# Reading a nanobody interface, one swap at a time

## The target and its site

What are we trying to hold on to? The target is the plasmid maintenance system killer protein from the Terrabacteria group, or perhaps one domain of it. Proteins of this kind are typically the toxin half of a toxin–antitoxin pair.

Target sequence: MRFKDRDIEAFWLDSSRFIPRRVPPELRRSLFRKLQMLDAAEASGSLNDLRVPPSNRLERLSGDRAGCYSIRVNRQWRLCFLWTKHGIEGVELVDYH

The binder is a nanobody, a single antibody domain that reaches its target mainly through three loops, CDR1, CDR2 and CDR3. Residues are numbered straight along each chain, not by an antibody scheme.

Starting binder: EVQLVESGGGLVQTGGSLRLSCTASGSMSIFHVMGWYRQVPGTQYELVAGITLGGRATYEDSVKGRFTISRDNAKNTLYLQMNSLKPEDTGMYYCAGRRKDYTSASWGQGTQVTVSS

The predicted pose of the binder on its target:
């Protein structure tokens, strides 16, 4: 998968070494788990795999992010991404408070 | 357990090219994600290029079109082809790889790249 956020891409390579300053420490494990779910869905070629667990709240976005999808990390933070024929692209961590 | 060793660094003039190699001591196919990082001493590491097991590459904006990352799993080697080098590309270049479901990457010791004006 390809990233929009360079700090999240570095975290995906080595989450013990590169923690984005904007991400609270208590979210690190959950964020990494959600990235693993995106990676697995890309590998399987099935966007619908992201509907499980239901807490992902997979949704198609509108407005400024029309054409993107999101899954929730928690009540505040979401991972937004494009689902393309080439895989997952534009992975971005967004604050939705 | 699996060690990564970089080579191919050196001194080159602006506009020149270098090819970095990173050889794994075991099967490189265990690395789900690999990348090249660079650092000027006393500064933070910068992700230069990343590549997945399936061969999908990403690049830092300042190196797009000039650098190419590739992996040869049969030779257990990761490459970084660096063209049109600039003085700002000077630094220590590190190879890193992360196994699936691990949180920490394995890192090489680095190879120095120096680009003179």
């Amino acid at each position: 998968m390809r990233f929009k956020d360079r700090d999240i891409e570095a975290f995906w390579l080595d989450s013990s070494r590169f923690i984005p300053r904007r991400v609270p420490p208590e979210l690190r494990r959950s964020l990494f788990r959600k990235l693993q779910m995106l990676d697995a869905a890309e590998a399987s070629g099935s966007l619908n795999d992201l509907r499980v667990p239901p807490s992902n709240r997979l949704e198609r976005l509108s407005g400024d992010r029309a054409g993107c999808y999101s899954i929730r990390v928690n009540r505040q933070w979401r991972l937004c991404f494009l689902w393309t024929k080439h895989g997952i692209e534009g992975v971005e961590l967004v604050d939705y408070h | 357990e699996v060690q990564l060793v970089e080579s191919g660094g050196g001194l080159v003039q602006t506009g020149g090219s270098l090819r970095l190699s990173c050889t794994a001591s075991g099967s490189m196919s265990i690395f789900h994600v690999m990348g090249w990082y660079r650092q000027v001493p006393g500064t933070q590491y910068e992700l230069v290029a990343g590549i997945t097991l399936g061969g999908r590459a990403t690049y830092e904006d300042s190196v797009k079109g000039r650098f190419t990352i590739s992996r040869d799993n049969a030779k257990n080697t990761l490459y970084l082809q660096m063209n049109s080098l600039k003085p700002e590309d000077t630094g220590m270049y590190y190879c890193a790889g992360r196994r699936k479901d691990y949180t920490s990457a394995s890192w090489g010791q680095g190879t120095q790249v120096t680009v003179s004006s």

Everything here, structures and outcomes alike, is computed by a structure prediction model, and no experiment has tested it.

Where does the binder sit? The site combines the target's first residues (M1, R2, F3, R6), a helix carrying E9, A10, W12 and L13, the loop from D14 to F18, and F32, Q36 and D39 on a neighboring helix. H86 and E89 lie at one edge. So we have greasy patches, with charges of both signs around them. In the starting model, CDR1 meets L13 and D39, CDR2 meets R2, E9 and H86, and CDR3 runs along W12 to S16. Each variant below is compared with the template, the best design so far.

## CDR2 meets R2 and E9, CDR3 meets the D14–S16 loop

Let us begin in CDR2, at binder residue T58. Is the T58S variant a better binder than the template? Yes, it is predicted to be better, and S58 joins the template. T58 rests against the target's R2 and hydrogen-bonds to E9. S58 keeps the bond to E9 but gives up the contact with R2, so the contacts do not explain the gain.

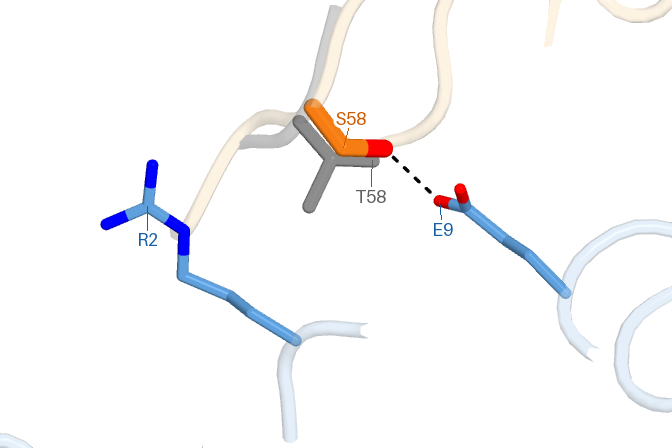
T58S in close-up, with the old side chain in gray, the new one in orange, and the target's R2 and E9 in blue. Each close-up shows one of several predicted models, with close polar atoms joined by dashes; the text goes by what most predictions agree on, which may be fewer bonds.

Now to CDR3. Does Y102Q reduce binding to the target? No, binding is predicted to hold, and the template stays as it was. Y102 only grazes the target's F32, and Q102 does the same. With so little contact to begin with, the swap probably has little to disturb.

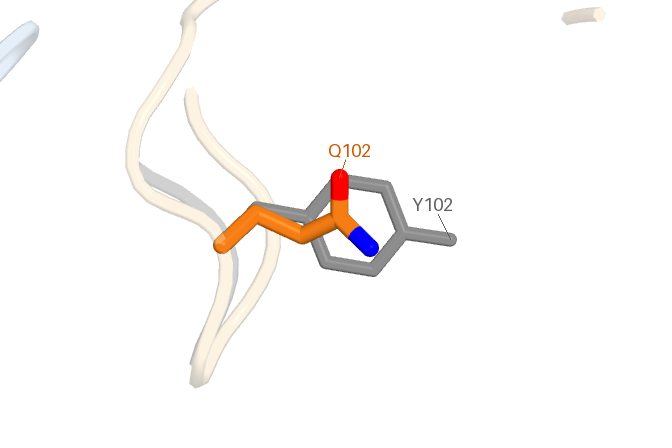
Y102Q in close-up, where no target residue is close enough to be drawn.

What does S104P, two residues along, do to affinity for the target? It lowers it by a wide margin, according to the model, so S104 stays. S104 hydrogen-bonds to the target's S16, while P104 has only loose contact with D14 and S16. Nearby, D101 loses its hydrogen bond to Q36 and T103 loses its backbone bonds to S15, though Y102 gains contact with F32. Proline's rigid ring may have unsettled this stretch of loop.

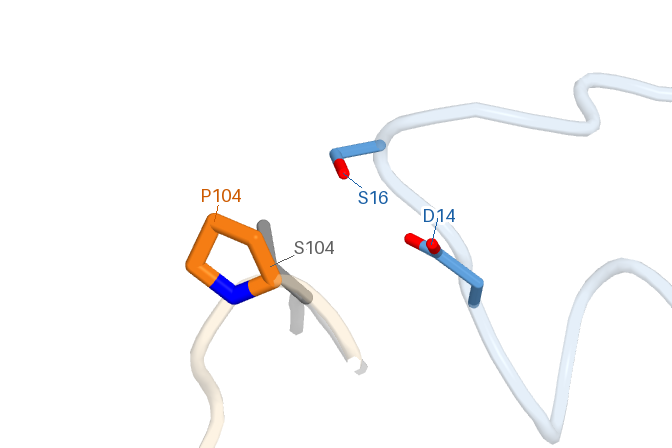
S104P in close-up, with the target's D14 and S16.

And the neighbor, A105? Is the A105G variant worse at binding than the template? Yes, it is predicted to be worse, and A105 is kept. A105 makes a backbone hydrogen bond to the target's D14 and also lies against it. G105 keeps the bond but not the side-chain contact, and D101 and T103 lose hydrogen bonds to Q36 and S16. Glycine has no side chain to fill the space, which may be part of the cost.

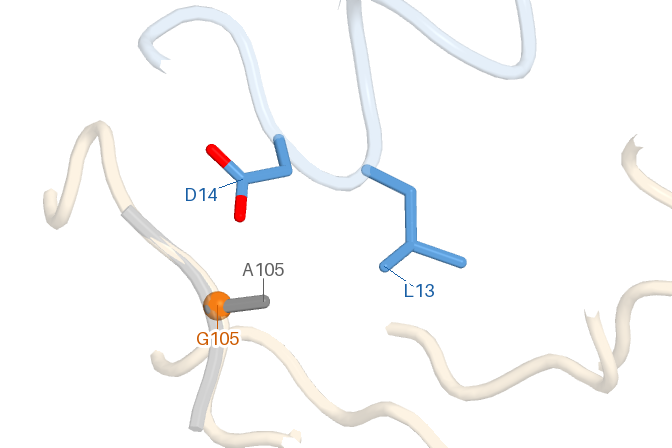
A105G in close-up, with the target's L13 and D14.

## CDR1 at D39, CDR2 at the charged edge

What about CDR1? Does H32N give this binder better affinity than the template has? No, the predicted affinity is poorer, and H32 remains. H32 hydrogen-bonds to the target's D39 and lies against it, whereas N32 hardly reaches it. Asparagine is smaller than histidine, so it probably falls short of D39.

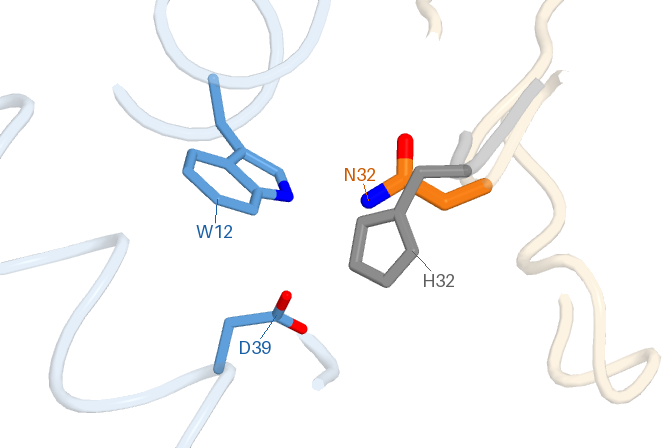
H32N in close-up, with the target's W12 and D39.

Back in CDR2, R56 sits among charges. Is the R56K variant a better binder than the template? No, the two are predicted to be on par, and R56 stays. R56 forms salt bridges with the target's E42 and E89, its side chain bonds to the backbone of H86, and it lies against R2 despite their like charges. K56 keeps the E42 salt bridge and the H86 bond, but loses the one to E89 and the contact with R2. Keeping the positive charge is probably what preserves binding.

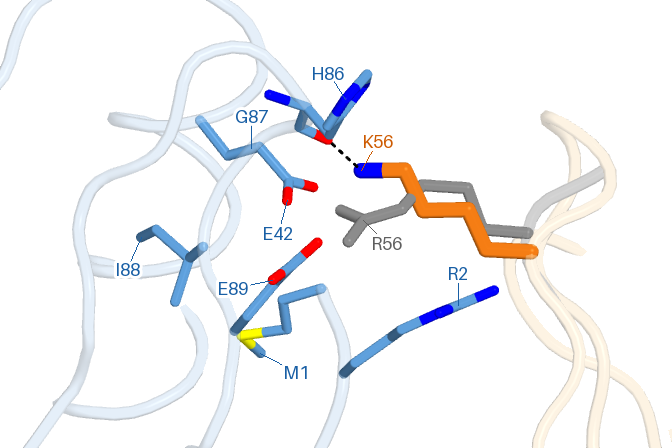
R56K in close-up, with the target's M1, R2, E42, H86, G87, I88 and E89.

Suppose we return to position 58 and add a positive charge there. Does S58R reduce binding? Yes, and the predicted drop is large, so S58 stays. S58 hydrogen-bonds to the target's E9. R58 loses that bond and sits loosely near M1 and R2. L47's backbone bond to R6 and R56's salt bridge with E42 also go, while A105 and W107 gain contact with L13. A bulky positive side chain beside the positive R2 is a likely source of trouble.

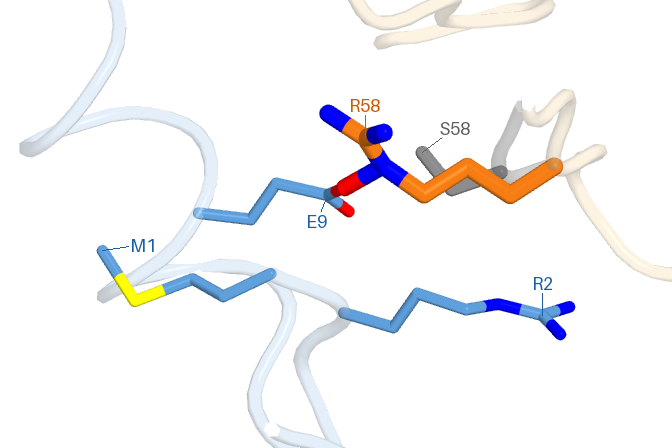
S58R in close-up, with the target's M1, R2 and E9.

## The D14 contact, then the floor of CDR2

If glycine takes something away at position 105, what does adding a hydroxyl do? What is the effect of A105S on affinity? The model has it reduced, and A105 is kept. S105 retains the backbone bond to the target's D14 and the contact with it, and its side chain adds a hydrogen bond to the backbone of L13. On paper that is a gain, so the contacts do not explain the result.

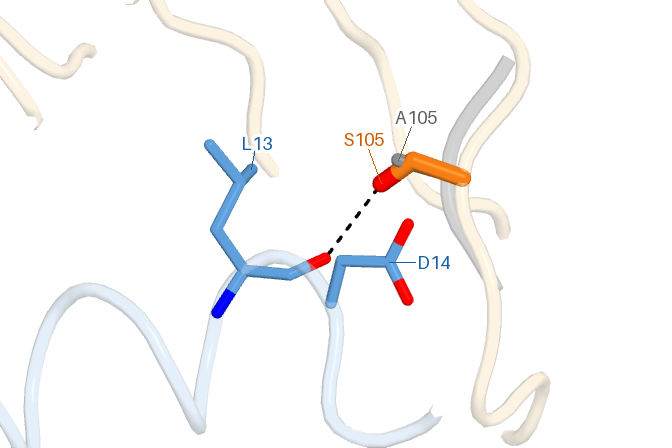
A105S in close-up, with the target's L13 and D14.

Now try a negative charge at position 58. Is the S58D variant worse at binding than the template? No, it is predicted to be better, and D58 is carried forward. In place of the bond to E9, D58 forms a salt bridge with the target's R2, lies against it, and makes a side-chain bond to the backbone of F3. R56 gains contact with H86 and E89, while L47 loses its backbone bond to R6. D58 does sit near the like-charged E9, but its attraction to R2 probably outweighs that.

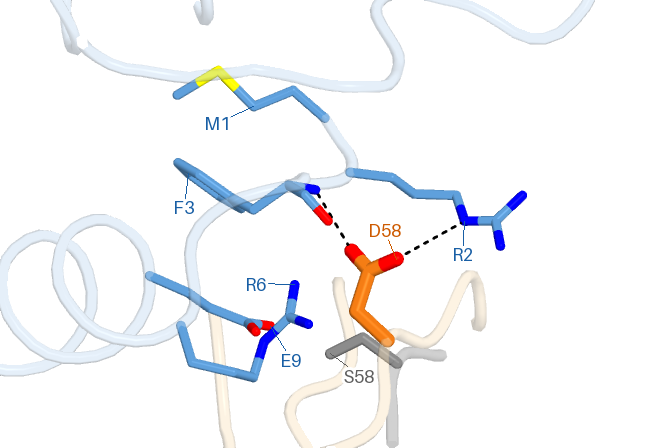
S58D in close-up, with the target's M1, R2, F3, R6 and E9.

G50 lies at the start of CDR2, close to the target's E9. Does G50A give better affinity than the template has? Yes, better affinity is predicted, and A50 joins D58 in the template. G50 has hardly any contact with E9, while A50 rests against it. D58 now touches E9 too, and E60 touches R6. The small added side chain probably fills a little space beside the helix.

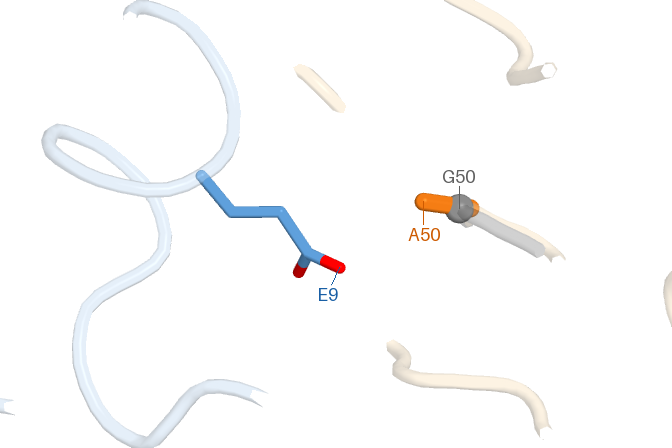
G50A in close-up, with the target's E9.

If aspartate suits position 58, would its longer cousin serve as well? Is the D58E variant a better binder than the template? No, it is predicted to be far poorer, so D58 stays. E58 keeps the salt bridge with the target's R2 and the contacts with R2 and E9, but loses the bond to the backbone of F3. Y37 lets go of A10 and Q44 of R21, though R56 gains a salt bridge with E42. The charge is unchanged, so the extra length is the likelier problem.

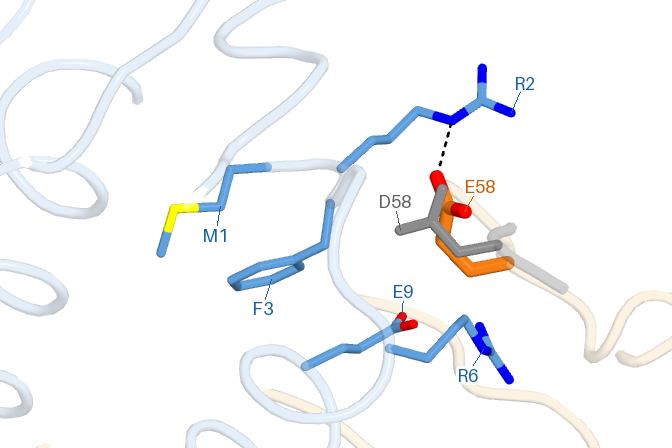
D58E in close-up, with the target's M1, R2, F3, R6 and E9.

## R98 on the helix, and D58 again

CDR3 places R98 over a greasy patch. Does R98W reduce binding? Yes, very strongly in the prediction, and R98 is kept. R98's side chain hydrogen-bonds to the backbone of the target's W12 and L13 and lies against W12, L13 and F32. For W98 the model settles on no placement it trusts, so no new contacts can be described. Tryptophan is greasy enough for the patch, but it lacks arginine's charge and probably cannot replace its set of hydrogen bonds.

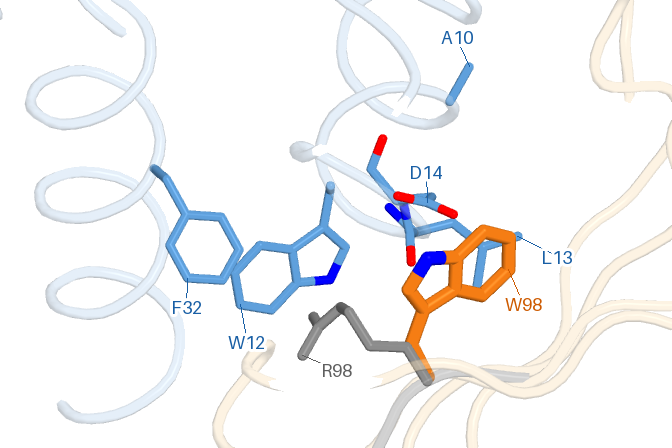
R98W in close-up, with the variant laid onto the earlier design's pose and the target's A10, W12, L13, D14 and F32.

What if we keep the size of D58 but remove its charge? What does D58N do to affinity? It lowers it greatly, by the model's reckoning, and D58 stays. N58 still touches the target's R2 and E9 and hydrogen-bonds to E9, but the salt bridge with R2 and the bond to F3 are gone. Y37 loses contact with A10, R56 with H86, and Q44 its bond to R21, while R56 gains a salt bridge with E42. A neutral side chain cannot pair with R2's charge, which probably accounts for part of the loss.

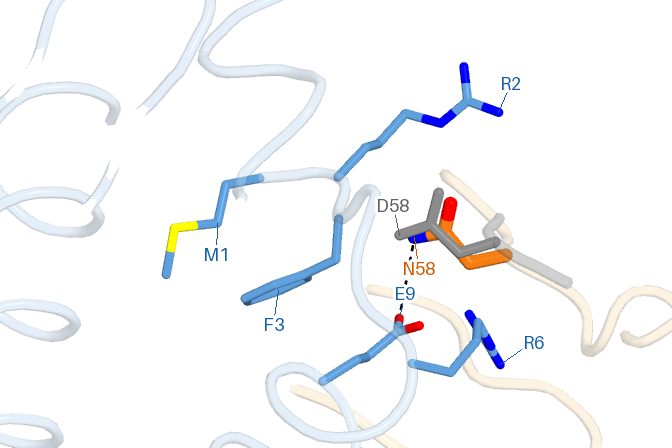
D58N in close-up, with the target's M1, R2, F3, R6 and E9.

## Loop tips and greasy contacts

Proline has been tried at position 104, so what of a polar side chain? Is the S104N variant worse than the template? No, it is predicted to be equivalent, and S104 stays. N104 loses the hydrogen bond to the target's S16 and only skims D14 and S16. L47 gains contact with R6 as E60 loses it. The bond to S16 seems to contribute little by itself.

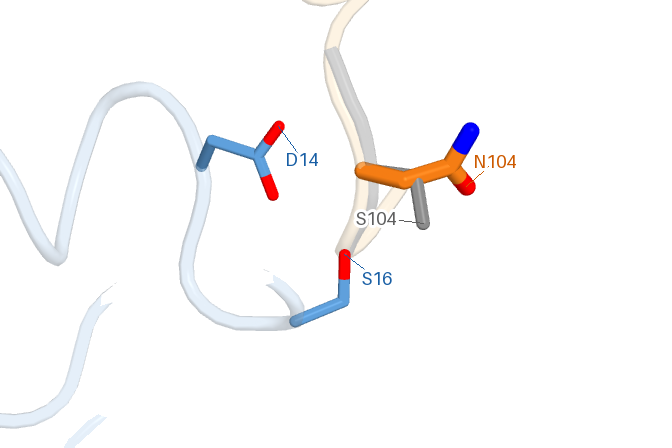
S104N in close-up, with the target's D14 and S16.

In CDR1, V33 faces the target's L13. Does V33I give better affinity than the template has? No, the predicted affinity is about equal, and V33 is kept. V33 and I33 both rest against L13. Both are greasy, and the slightly larger one appears to find nothing new to touch.

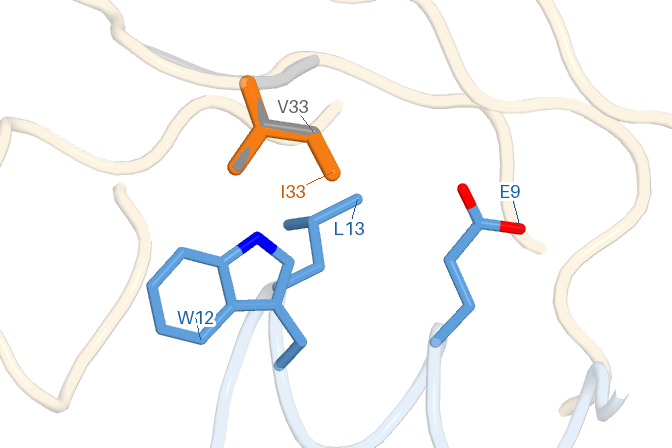
V33I in close-up, with the target's E9, W12 and L13.

Would a still larger side chain help at position 50? Is the A50L variant a better binder than the template? No, it is predicted to be poorer, and A50 stays. L50 keeps contact with the target's E9 and adds L13, and R56 gains a salt bridge with E42 and contact with G87. But Y37 loses its bond to the backbone of A10, Q44 its bond to R21, and L47 its contact with A10. The extra bulk may be pushing neighbors out of place.

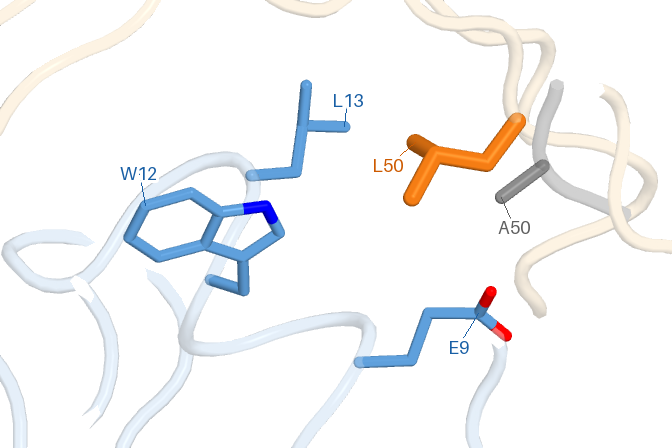
A50L in close-up, with the target's E9, W12 and L13.

Does T103P, in CDR3, reduce binding? Yes, the model predicts a reduction, and T103 remains. Both residues make backbone hydrogen bonds to the target's S15 and S16, but P103 loses T103's contact with F32. Q44's bond to R21 and E60's contact with R6 disappear as well. The missing F32 contact may be part of the reason.

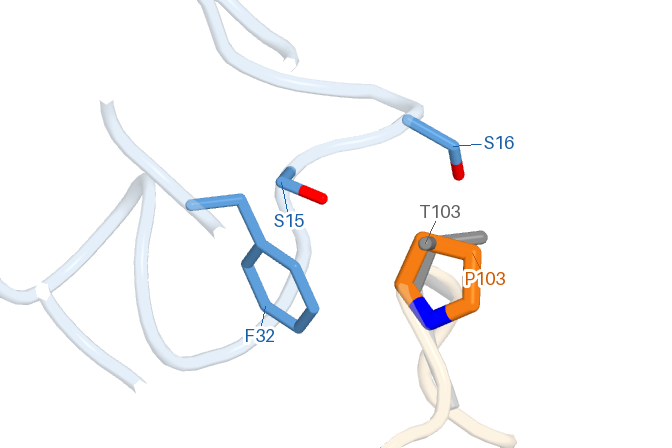
T103P in close-up, with the target's S15, S16 and F32.

## The outer stretch of CDR2

T52 has only slight contact with the target's M1, so is there room for an aromatic ring? What does T52Y do to affinity? It reduces it sharply in the prediction, and T52 stays. Y52 lies against the target's F3 and W12 and hydrogen-bonds to E9, while K64 ends up near the like-charged R6. The new contacts look favorable, so they do not explain the loss, though tyrosine's size may be hard to fit here.

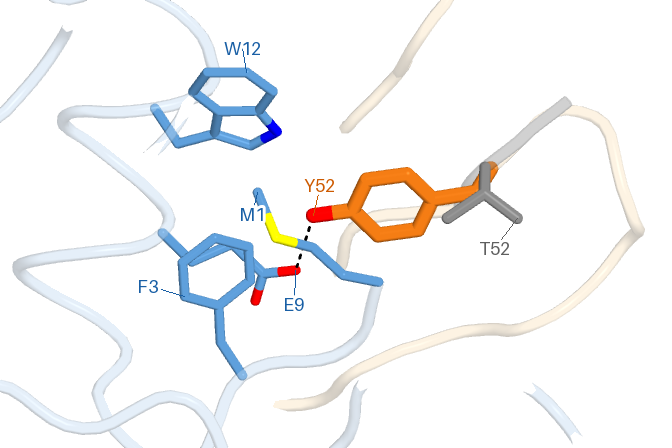
T52Y in close-up, with the target's M1, F3, E9 and W12.

Y59 sits beside D58 and just brushes the target's R6. Is the Y59D variant worse at binding than the template? Yes, it is predicted to be worse, and Y59 is kept. D59 gains a backbone hydrogen bond to R6, but Y37 loses contact with A10, A50 with E9, and Q44 its bond to R21. A negative charge near R6 sounds helpful, yet losing the large aromatic side chain probably costs more.

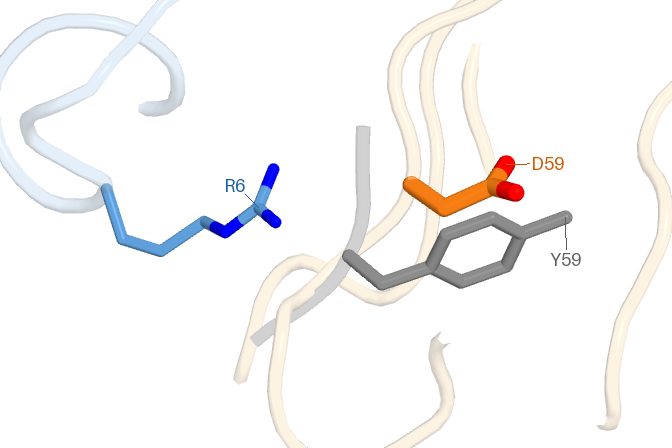
Y59D in close-up, with the target's R6.

## What this target wants from a binder

So which design comes out on top? It is the template with D58 and A50, two swaps away from the starting binder (T58D/G50A), and it is predicted to bind far better than the start.

Final binder: EVQLVESGGGLVQTGGSLRLSCTASGSMSIFHVMGWYRQVPGTQYELVAAITLGGRADYEDSVKGRFTISRDNAKNTLYLQMNSLKPEDTGMYYCAGRRKDYTSASWGQGTQVTVSS

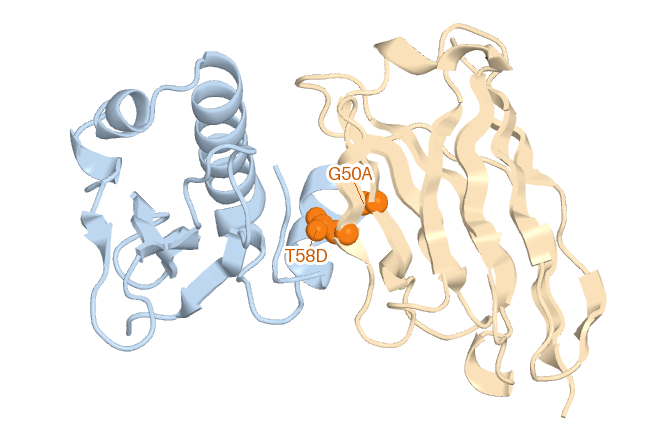
The whole final complex, with the target in pale blue, the binder in pale orange, and the side chains that differ from the start as orange spheres.

What do the predictions favor? At position 58, facing R2, they favor a short, negative side chain. Serine and threonine rank lower, and arginine, glutamate and asparagine far lower, so neither charge nor size is enough alone. At position 50, beside E9, they favor something small: alanine over both glycine and leucine.

In CDR3, R98 looks central, bonding to the helix backbone while covering W12, L13 and F32, although only tryptophan was tried in its place. Alanine is preferred at 105, against D14, over glycine and serine. Proline is best avoided at 103 and 104, while 104 accepts asparagine.

In CDR1, histidine is favored over asparagine at 32 to reach D39, and a greasy side chain serves at 33 against L13. In CDR2, a positive charge suits 56, near E42 and E89, whether from arginine or lysine. The predictions also warn against tyrosine at 52 and aspartate at 59.

One caution remains. Several poor variants also lose contacts made by Y37 and Q44, which were never changed themselves, so their own worth is still an open question.